Scientist: How does the starting design, a 67-residue minibinder, sit on its target, the anaerobic ribonucleoside-triphosphate reductase-activating protein from the Terrabacteria group?

Target: MNYADIKKVDVANGPGVRVSLFVSGCTHRCEGCFNPETWDFAYGSPFGAAEAERVLTLLSPDHIRGLSLLGGEPFEPANQGPVLELVERVRRELPQKTVWCYSGYLFEELAAGKVGEHSRELLEKLDVLVDGPFVLARKDLGLRFRGSSNQRIIDVPASLKAGEVRLAEEYMQ

Starting design: RNNMEYILEDIDRHLEMAVKESTPEELEEDIAELKKSFREAGRQNGINMIDEFDELAAKYRRRMARR

Here is the predicted structure of the unmutated complex.
């Protein structure tokens, strides 16, 4: 897996100040995408053990709320294994940190295991999923933590428990 | 609580830690990265907090100078 960027102090992609990992590789190719360079799976640098250690170190201070996963598509089949491995480490080593993920795949597809080998397993490790492709015709700058009105901010533990989507209402407008 | 109050609280804590534990050059790198992130938040989410951030940055630059 390649990554485009690791932001140590990100205010744009989730609540508070977060570490954001921008993975490379995306097959959605949404019109008007904020990060079209990340469509290319070869863009950026290899994400290996040193990069995972850097992410965990950056997450450690008490004022860092958690990790945001975005970029390209964290749930691409080729990205699921490396992303799951990182998230498992975060959950094990820093259990107080939240994990947010942005995906163009829908919660229902991921929960059903339809996208790739690890889609359900990775989903189970998230606190919040912001799902749905960016739709330029529905772009709205007044939305919190999402770019277009079709996207949902989903409470993942509550949704898995209920067997259906439960929105994270505190973040929805 | 709105997201702006949440963000400003976390930024204040981050810059406070940076003044205690960083060089002046590292503080400036953090300030530059944060300002870039606020511009992205403005572009992506319509959040316009640059003035509030500049006030916090000035506060912690003065604290660094006194360290």
């Amino acid at each position: 897996m390649n990554y485009a960027d690791i932001k140590k102090v990100d205010v744009a992609n989730g609540p508070g100040v977060r570490v954001s990992l921008f993975v490379s590789g995306c097959t959605h190719r949404c019109e008007g995408c904020f990060n079209p360079e990340t469509w290319d799976f070869a863009y950026g640098s290899p994400f290996g053990a040193a990069e995972a250690e850097r992410v965990l170190t950056l997450l450690s201070p008490d004022h860092i709320r958690g990790l945001s996963l975005l970029g390209g598509e964290p749930f691409e089949p080729a990205n699921q294994g490396p992303v799951l491995e990182l998230v498992e480490r975060v959950r094990r080593e820093l259990p107080q940190k939240t994990v947010w993920c942005y995906s163009g795949y829908l919660f229902e597809e991921l929960a059903a295991g339809k996208v790739g080998e690890h889609s359900r397993e990775l989903l189970e490790k998230l606190d919040v999923l912001v799902d749905g492709p960016f739709v330029l015709a529905r772009k709205d700058l007044g939305l919190r933590f999402r770019g277009s009105s079709n996207q949902r901010i989903i409470d993942v533990p509550a949704s898995l428990k209920a067997g259906e989507v439960r929105l994270a209402e505190e973040y929805m407008q | 609580r709105n997201n702006m109050e949440y963000i400003l609280e976390d930024i204040d804590r981050h810059l406070e830690m940076a003044v205690k534990e960083s060089t002046p050059e590292e503080l400036e790198e953090d300030i530059a990265e944060l300002k870039k992130s606020f511009r992205e938040a403005g572009r992506q989410n319509g959040i316009n907090m640059i003035d509030e951030f500049d006030e916090l940055a000035a506060k912690y630059r003065r604290r660094m100078a006194r360290r």

Colleague: All structures and outcomes here are computed, and none has been measured. The binder lays two helices across target loops. Helix 1 covers the target's Pro15 to Val17, His63 and Arg65, while helix 2 follows its Lys8 to Ala12. The binder's Ile7, Ile11, Leu34 and Phe38 meet a nonpolar patch formed by target Val9, Val11 and Val17.

Scientist: With that as the baseline, the first round is N3I. The binder's Asn3, early in helix 1, rests against target Phe145. What happens?

Colleague: The prediction is about level, so the baseline stays. Isoleucine touches target Arg144 as well as Phe145, but the extra nonpolar surface apparently adds little.

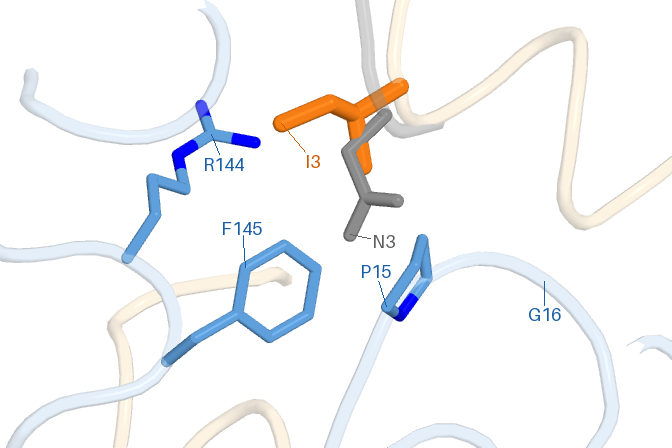
N3I near target Arg144 and Phe145, with the old side chain gray, the new one orange and target residues blue. These views use one predicted model apiece and draw its polar contacts as dashes; a bond that most other predictions lack is treated as absent in the text.

Scientist: What about N3P, at that same contact with target Phe145?

Colleague: It is predicted to bind about as well, and is not kept. Proline meets target Tyr171 instead. Helices often tolerate proline in their first turn, which may apply here.

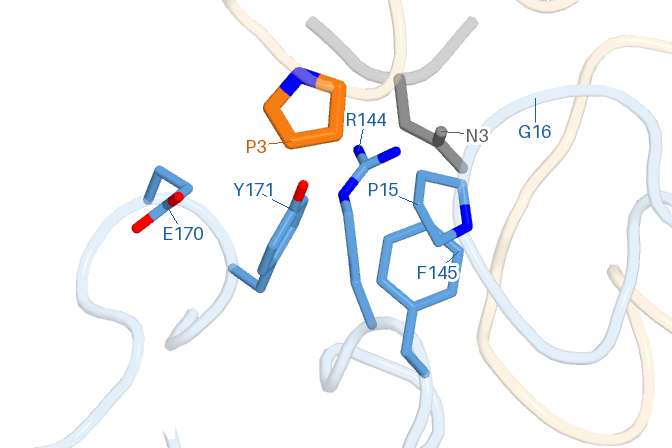
N3P with target Arg144, Phe145 and Tyr171.

Scientist: Next is I11R, where the binder's Ile11 in helix 1 lies against target Val17.

Colleague: That comes out far behind in the prediction, so Ile11 stays. The binder can no longer be placed reliably. A long, charged side chain probably cannot settle among the target's valines.

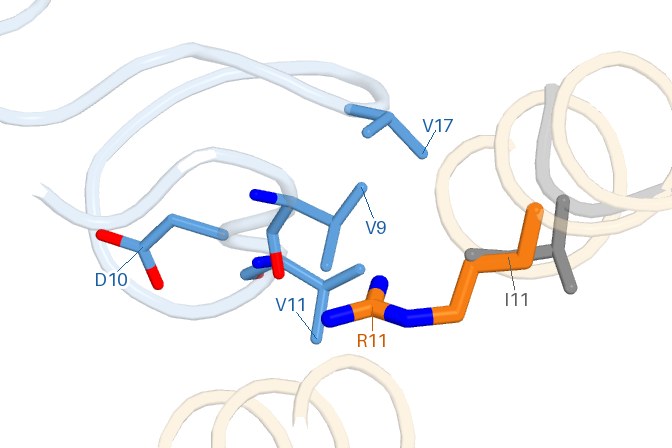
I11R laid onto the earlier pose, with target Val9, Val11 and Val17.

Scientist: And E33R with N45H, in helix 2? Binder Glu33 touches target Lys8 and Val9 and hydrogen-bonds to the Lys8 backbone; binder Asn45 bonds to the backbone of target Ala12.

Colleague: Predicted binding hardly moves, and neither is kept. Arg33 retains both neighbours but loses the bond and puts positive charge beside Lys8. His45 keeps the Ala12 bond and reaches target Arg146. The effects may cancel, or both may be small.

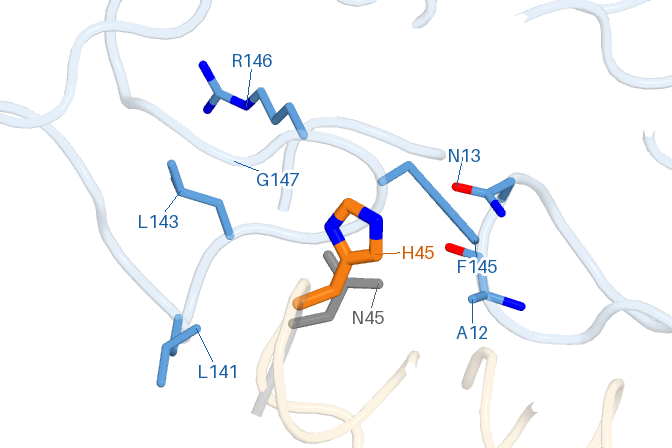
N45H among target Ala12, Leu141 and Arg146.

Scientist: How about Y6N with E9K, in helix 1? Binder Tyr6 lies on target Pro15, Gly16 and Arg65, and binder Glu9 just grazes that arginine.

Colleague: The pair roughly ties in the prediction, leaving the baseline unchanged. Neither new residue holds a steady contact. Binder Asp10 loses its bond to the backbone of target Val17, while binder Asn45 gains one to that of target Phe145, perhaps compensating.

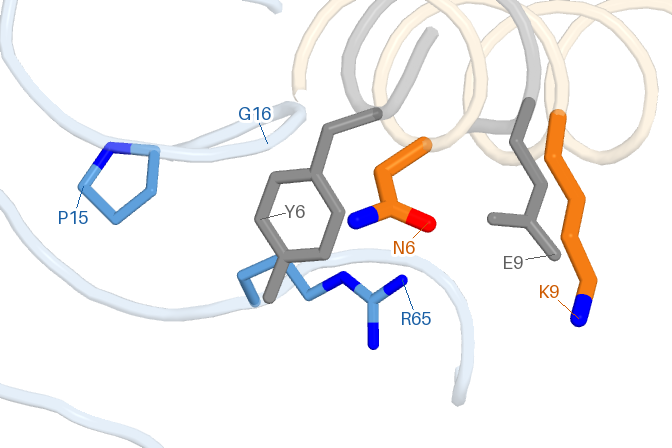
Y6N and E9K beside target Pro15, Gly16 and Arg65.

Scientist: What does N3H do, replacing the asparagine that touches target Phe145?

Colleague: It makes no real difference to predicted binding, so Asn3 stays. Histidine contacts target Pro15, Phe145 and Tyr171, but in this pose the position seems indifferent to its side chain.

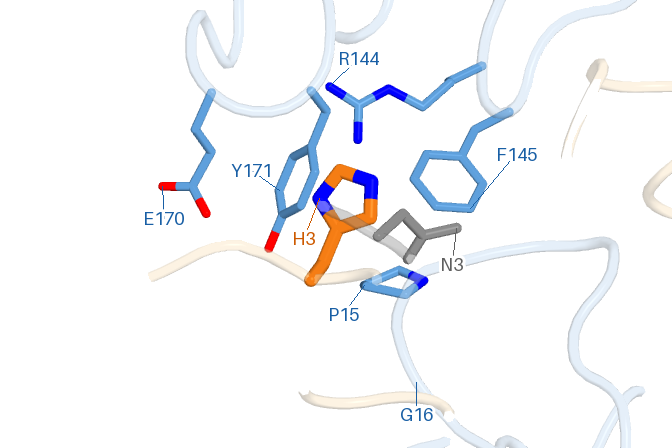
N3H with target Pro15, Phe145 and Tyr171.

Scientist: And D30S? The binder's Asp30, in helix 2, forms a salt bridge with target Lys8.

Colleague: It comes out about even in the prediction and is set aside. Serine makes no lasting contact, but binder Glu33 now pairs with Lys8, and binder Glu9 with target Arg65. The original bridge seems replaceable.

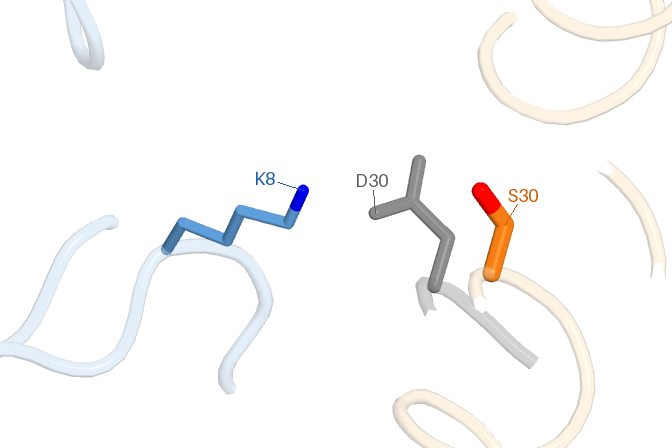
D30S beside target Lys8.

Scientist: Next come I7V and D30Y together. Binder Ile7, in helix 1, touches target Val11 and Gly16, and Asp30 has that bridge to Lys8.

Colleague: This design is predicted to bind far better and becomes the baseline. Val7 keeps the Val11 contact, while Tyr30 lies against target Val9 and His63. The pose shifts, and binder Asn3 now hydrogen-bonds to the backbone of target Gly142 and Leu143. The aromatic ring may fill space that aspartate and serine cannot, but the credit cannot be divided between the changes.

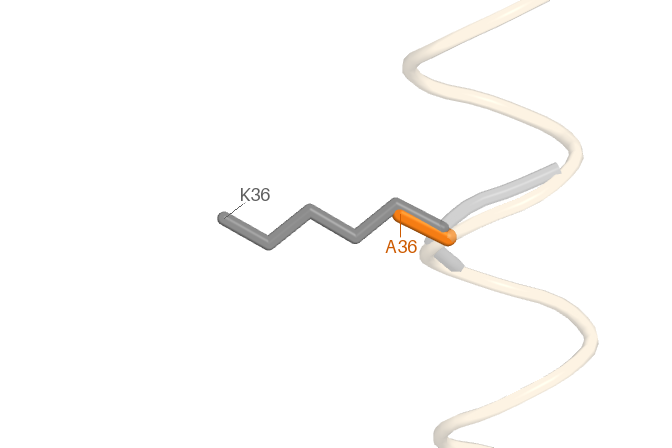
K36A, with no target residue near enough to draw.

WAITScientist: One round belongs just before that pair: K36A, made on the starting design. Binder Lys36, in helix 2, has no stable target contact. How does it fare?

Colleague: Predicted binding is essentially unchanged, and it is not kept. Alanine stays clear of the target too, which probably explains it. I7V with D30Y follows, and that pair is what carries forward.

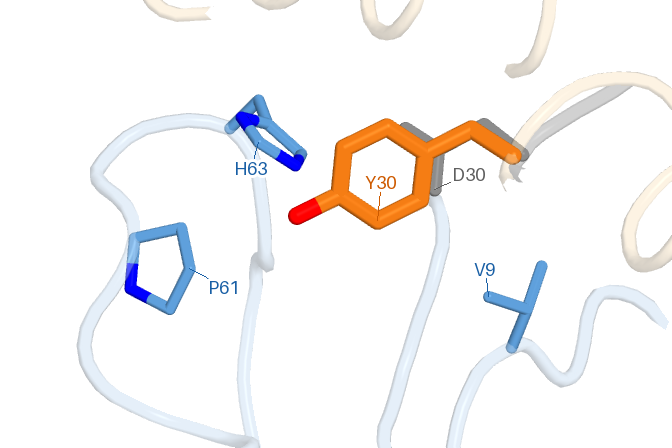
D30Y with target Val9, Pro61 and His63, the old binder laid onto the new pose.

Scientist: From that baseline, what about A18D? Binder Ala18, in helix 1, sits against target His63.

Colleague: It is predicted to bind much worse, so Ala18 stays. Aspartate holds no steady contact, the pose moves, and binder Asn3 loses its bonds to the target backbone. A snug spot that suits a methyl group probably cannot accommodate a carboxylate.

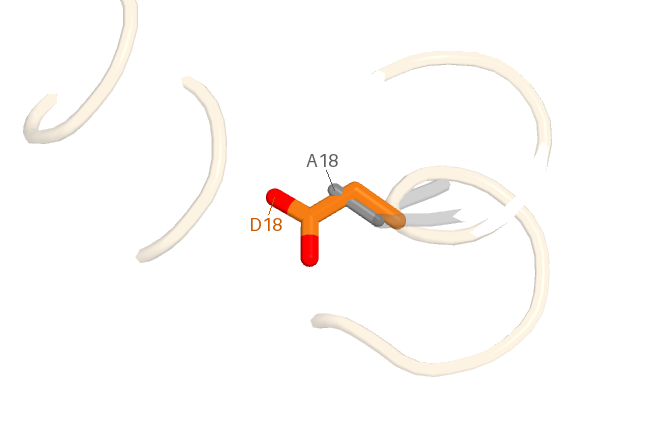
A18D, with the old binder laid onto the new pose and no target residue near enough to draw.

Scientist: And N45H alone? Binder Asn45 now only brushes target Leu141 and Leu143.

Colleague: The prediction is a near tie, and the baseline stands. Histidine hydrogen-bonds to the Leu141 backbone, but a bond at the rim may merely replace one with water.

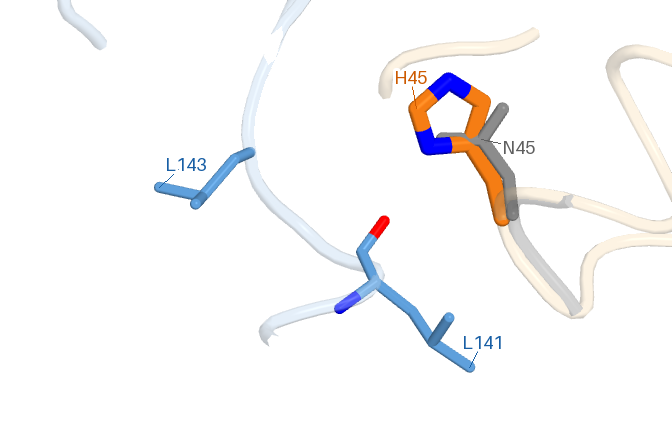
N45H beside target Leu141 and Leu143.

Scientist: What of Y6N with M17A, in helix 1? Binder Tyr6 now leans on target Arg144, and binder Met17 on target Asp62 and His63.

Colleague: Together they come out far behind in the prediction and are dropped. Asn6 scarcely reaches Arg144, and Ala17 scarcely reaches His63. Lost packing is the likely cause, though either change could be responsible; the earlier Y6N round involves a different pose.

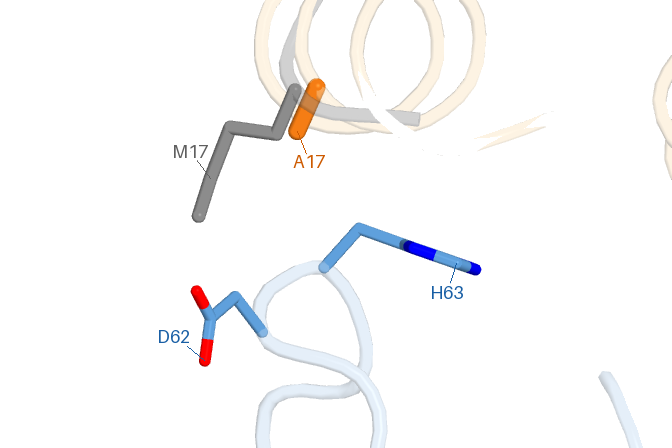
M17A beside target Asp62 and His63.

Scientist: Next is E21V. Binder Glu21, in helix 1, lies near target Asp62, which is also negative.

Colleague: That comes out far ahead in the prediction and becomes the baseline. Valine only skims target His63, but binder His14 gains a bond to the backbone of target Val17, and binder Tyr30 now touches that valine. Removing the charge plausibly lets the neighbouring interface settle.

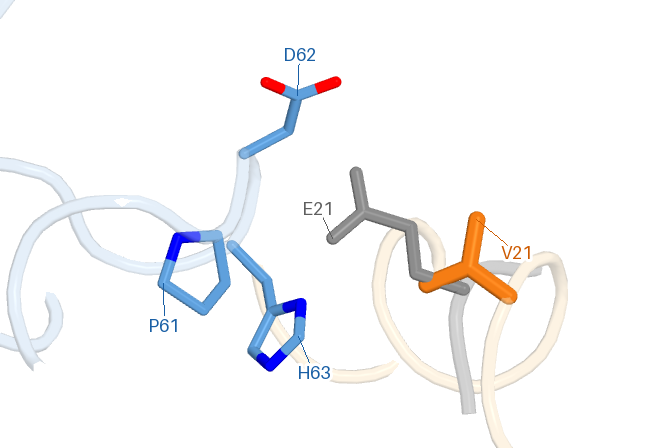
E21V near target Pro61, Asp62 and His63.

Scientist: And V21K, replacing the valine that skims target His63?

Colleague: It is predicted to bind far worse, so Val21 stays. Lysine does form a salt bridge with target Asp62, but those new Val17 contacts vanish, as does binder Tyr30's bond to the His63 backbone. With both charged residues trailing valine, this position seems to prefer something compact and neutral.

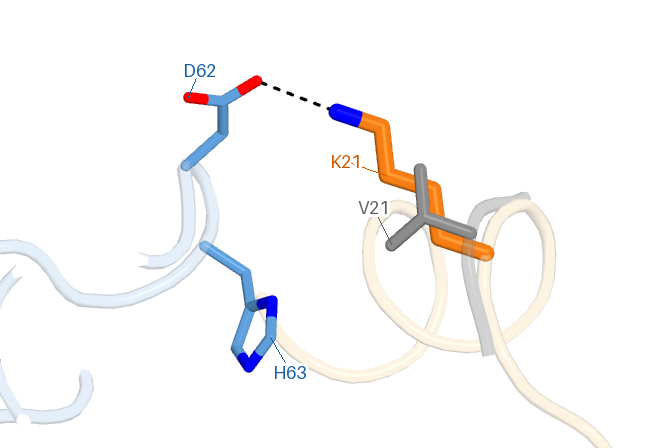
V21K near target Asp62 and His63.

Scientist: What about S37N? Binder Ser37, in helix 2, hydrogen-bonds to the target's Asp10 and the backbone of its Val11.

Colleague: The prediction puts it far behind, and serine is retained. Asparagine trades those bonds for one to the backbone of target Val9, and binder Glu29 loses its salt bridge with target Lys8. The longer side chain probably cannot match serine's geometry.

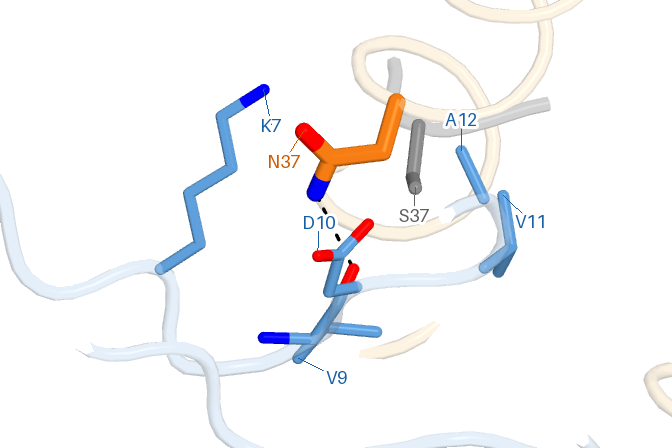
S37N with target Val9, Asp10 and Val11.

Scientist: And H14F? Binder His14, in helix 1, touches target Gly16, Val17, His63 and Arg65, and bonds to the Val17 backbone.

Colleague: Predicted binding is much the same, so His14 remains. Phenylalanine nestles against target Val9, Val17, His63 and Ile64. Nonpolar packing may make up for the missing hydrogen bond.

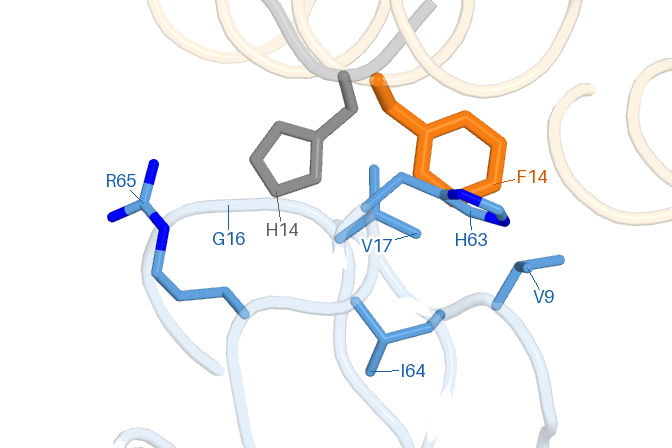
H14F among target Val9, Val17, His63 and Ile64.

Scientist: Which design is best overall?

Colleague: The one carrying I7V, E21V and D30Y, which is predicted to bind far better than the start, with a confidently modelled interface.

Its sequence: RNNMEYVLEDIDRHLEMAVKVSTPEELEEYIAELKKSFREAGRQNGINMIDEFDELAAKYRRRMARR

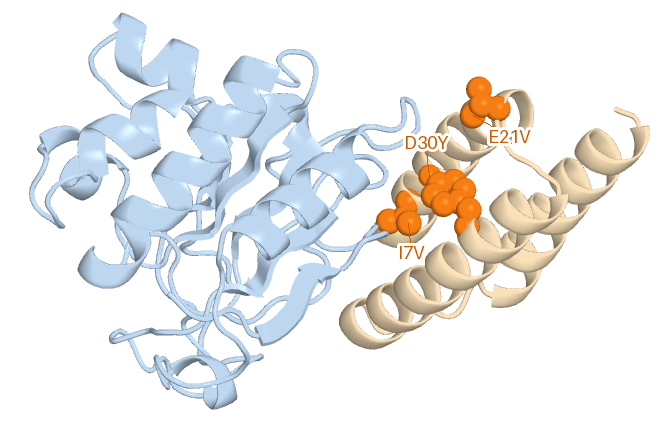
The final complex, with the target pale blue, the binder pale orange and side chains that differ from the start as orange spheres.

Scientist: So what does this target want from a binder?

Colleague: The predictions favor nonpolar cover for its Val9, Val11 and Val17, supplied by binder Val7, Ile11, Tyr30 and Leu34. Around target His63, they favor a ring at binder position 14, alanine at 18, a compact neutral residue at 21 and possibly methionine's reach at 17. Short polar side chains suit the loop edges: binder Ser37 against target Asp10 and Val11, and, in the final pose, binder Asn3 against the backbone of target Gly142 and Leu143.

They disfavor the charges tried at binder positions 11, 18 and 21, even where a salt bridge forms, along with lengthening Ser37 to asparagine or trimming Tyr6 and Met17 together.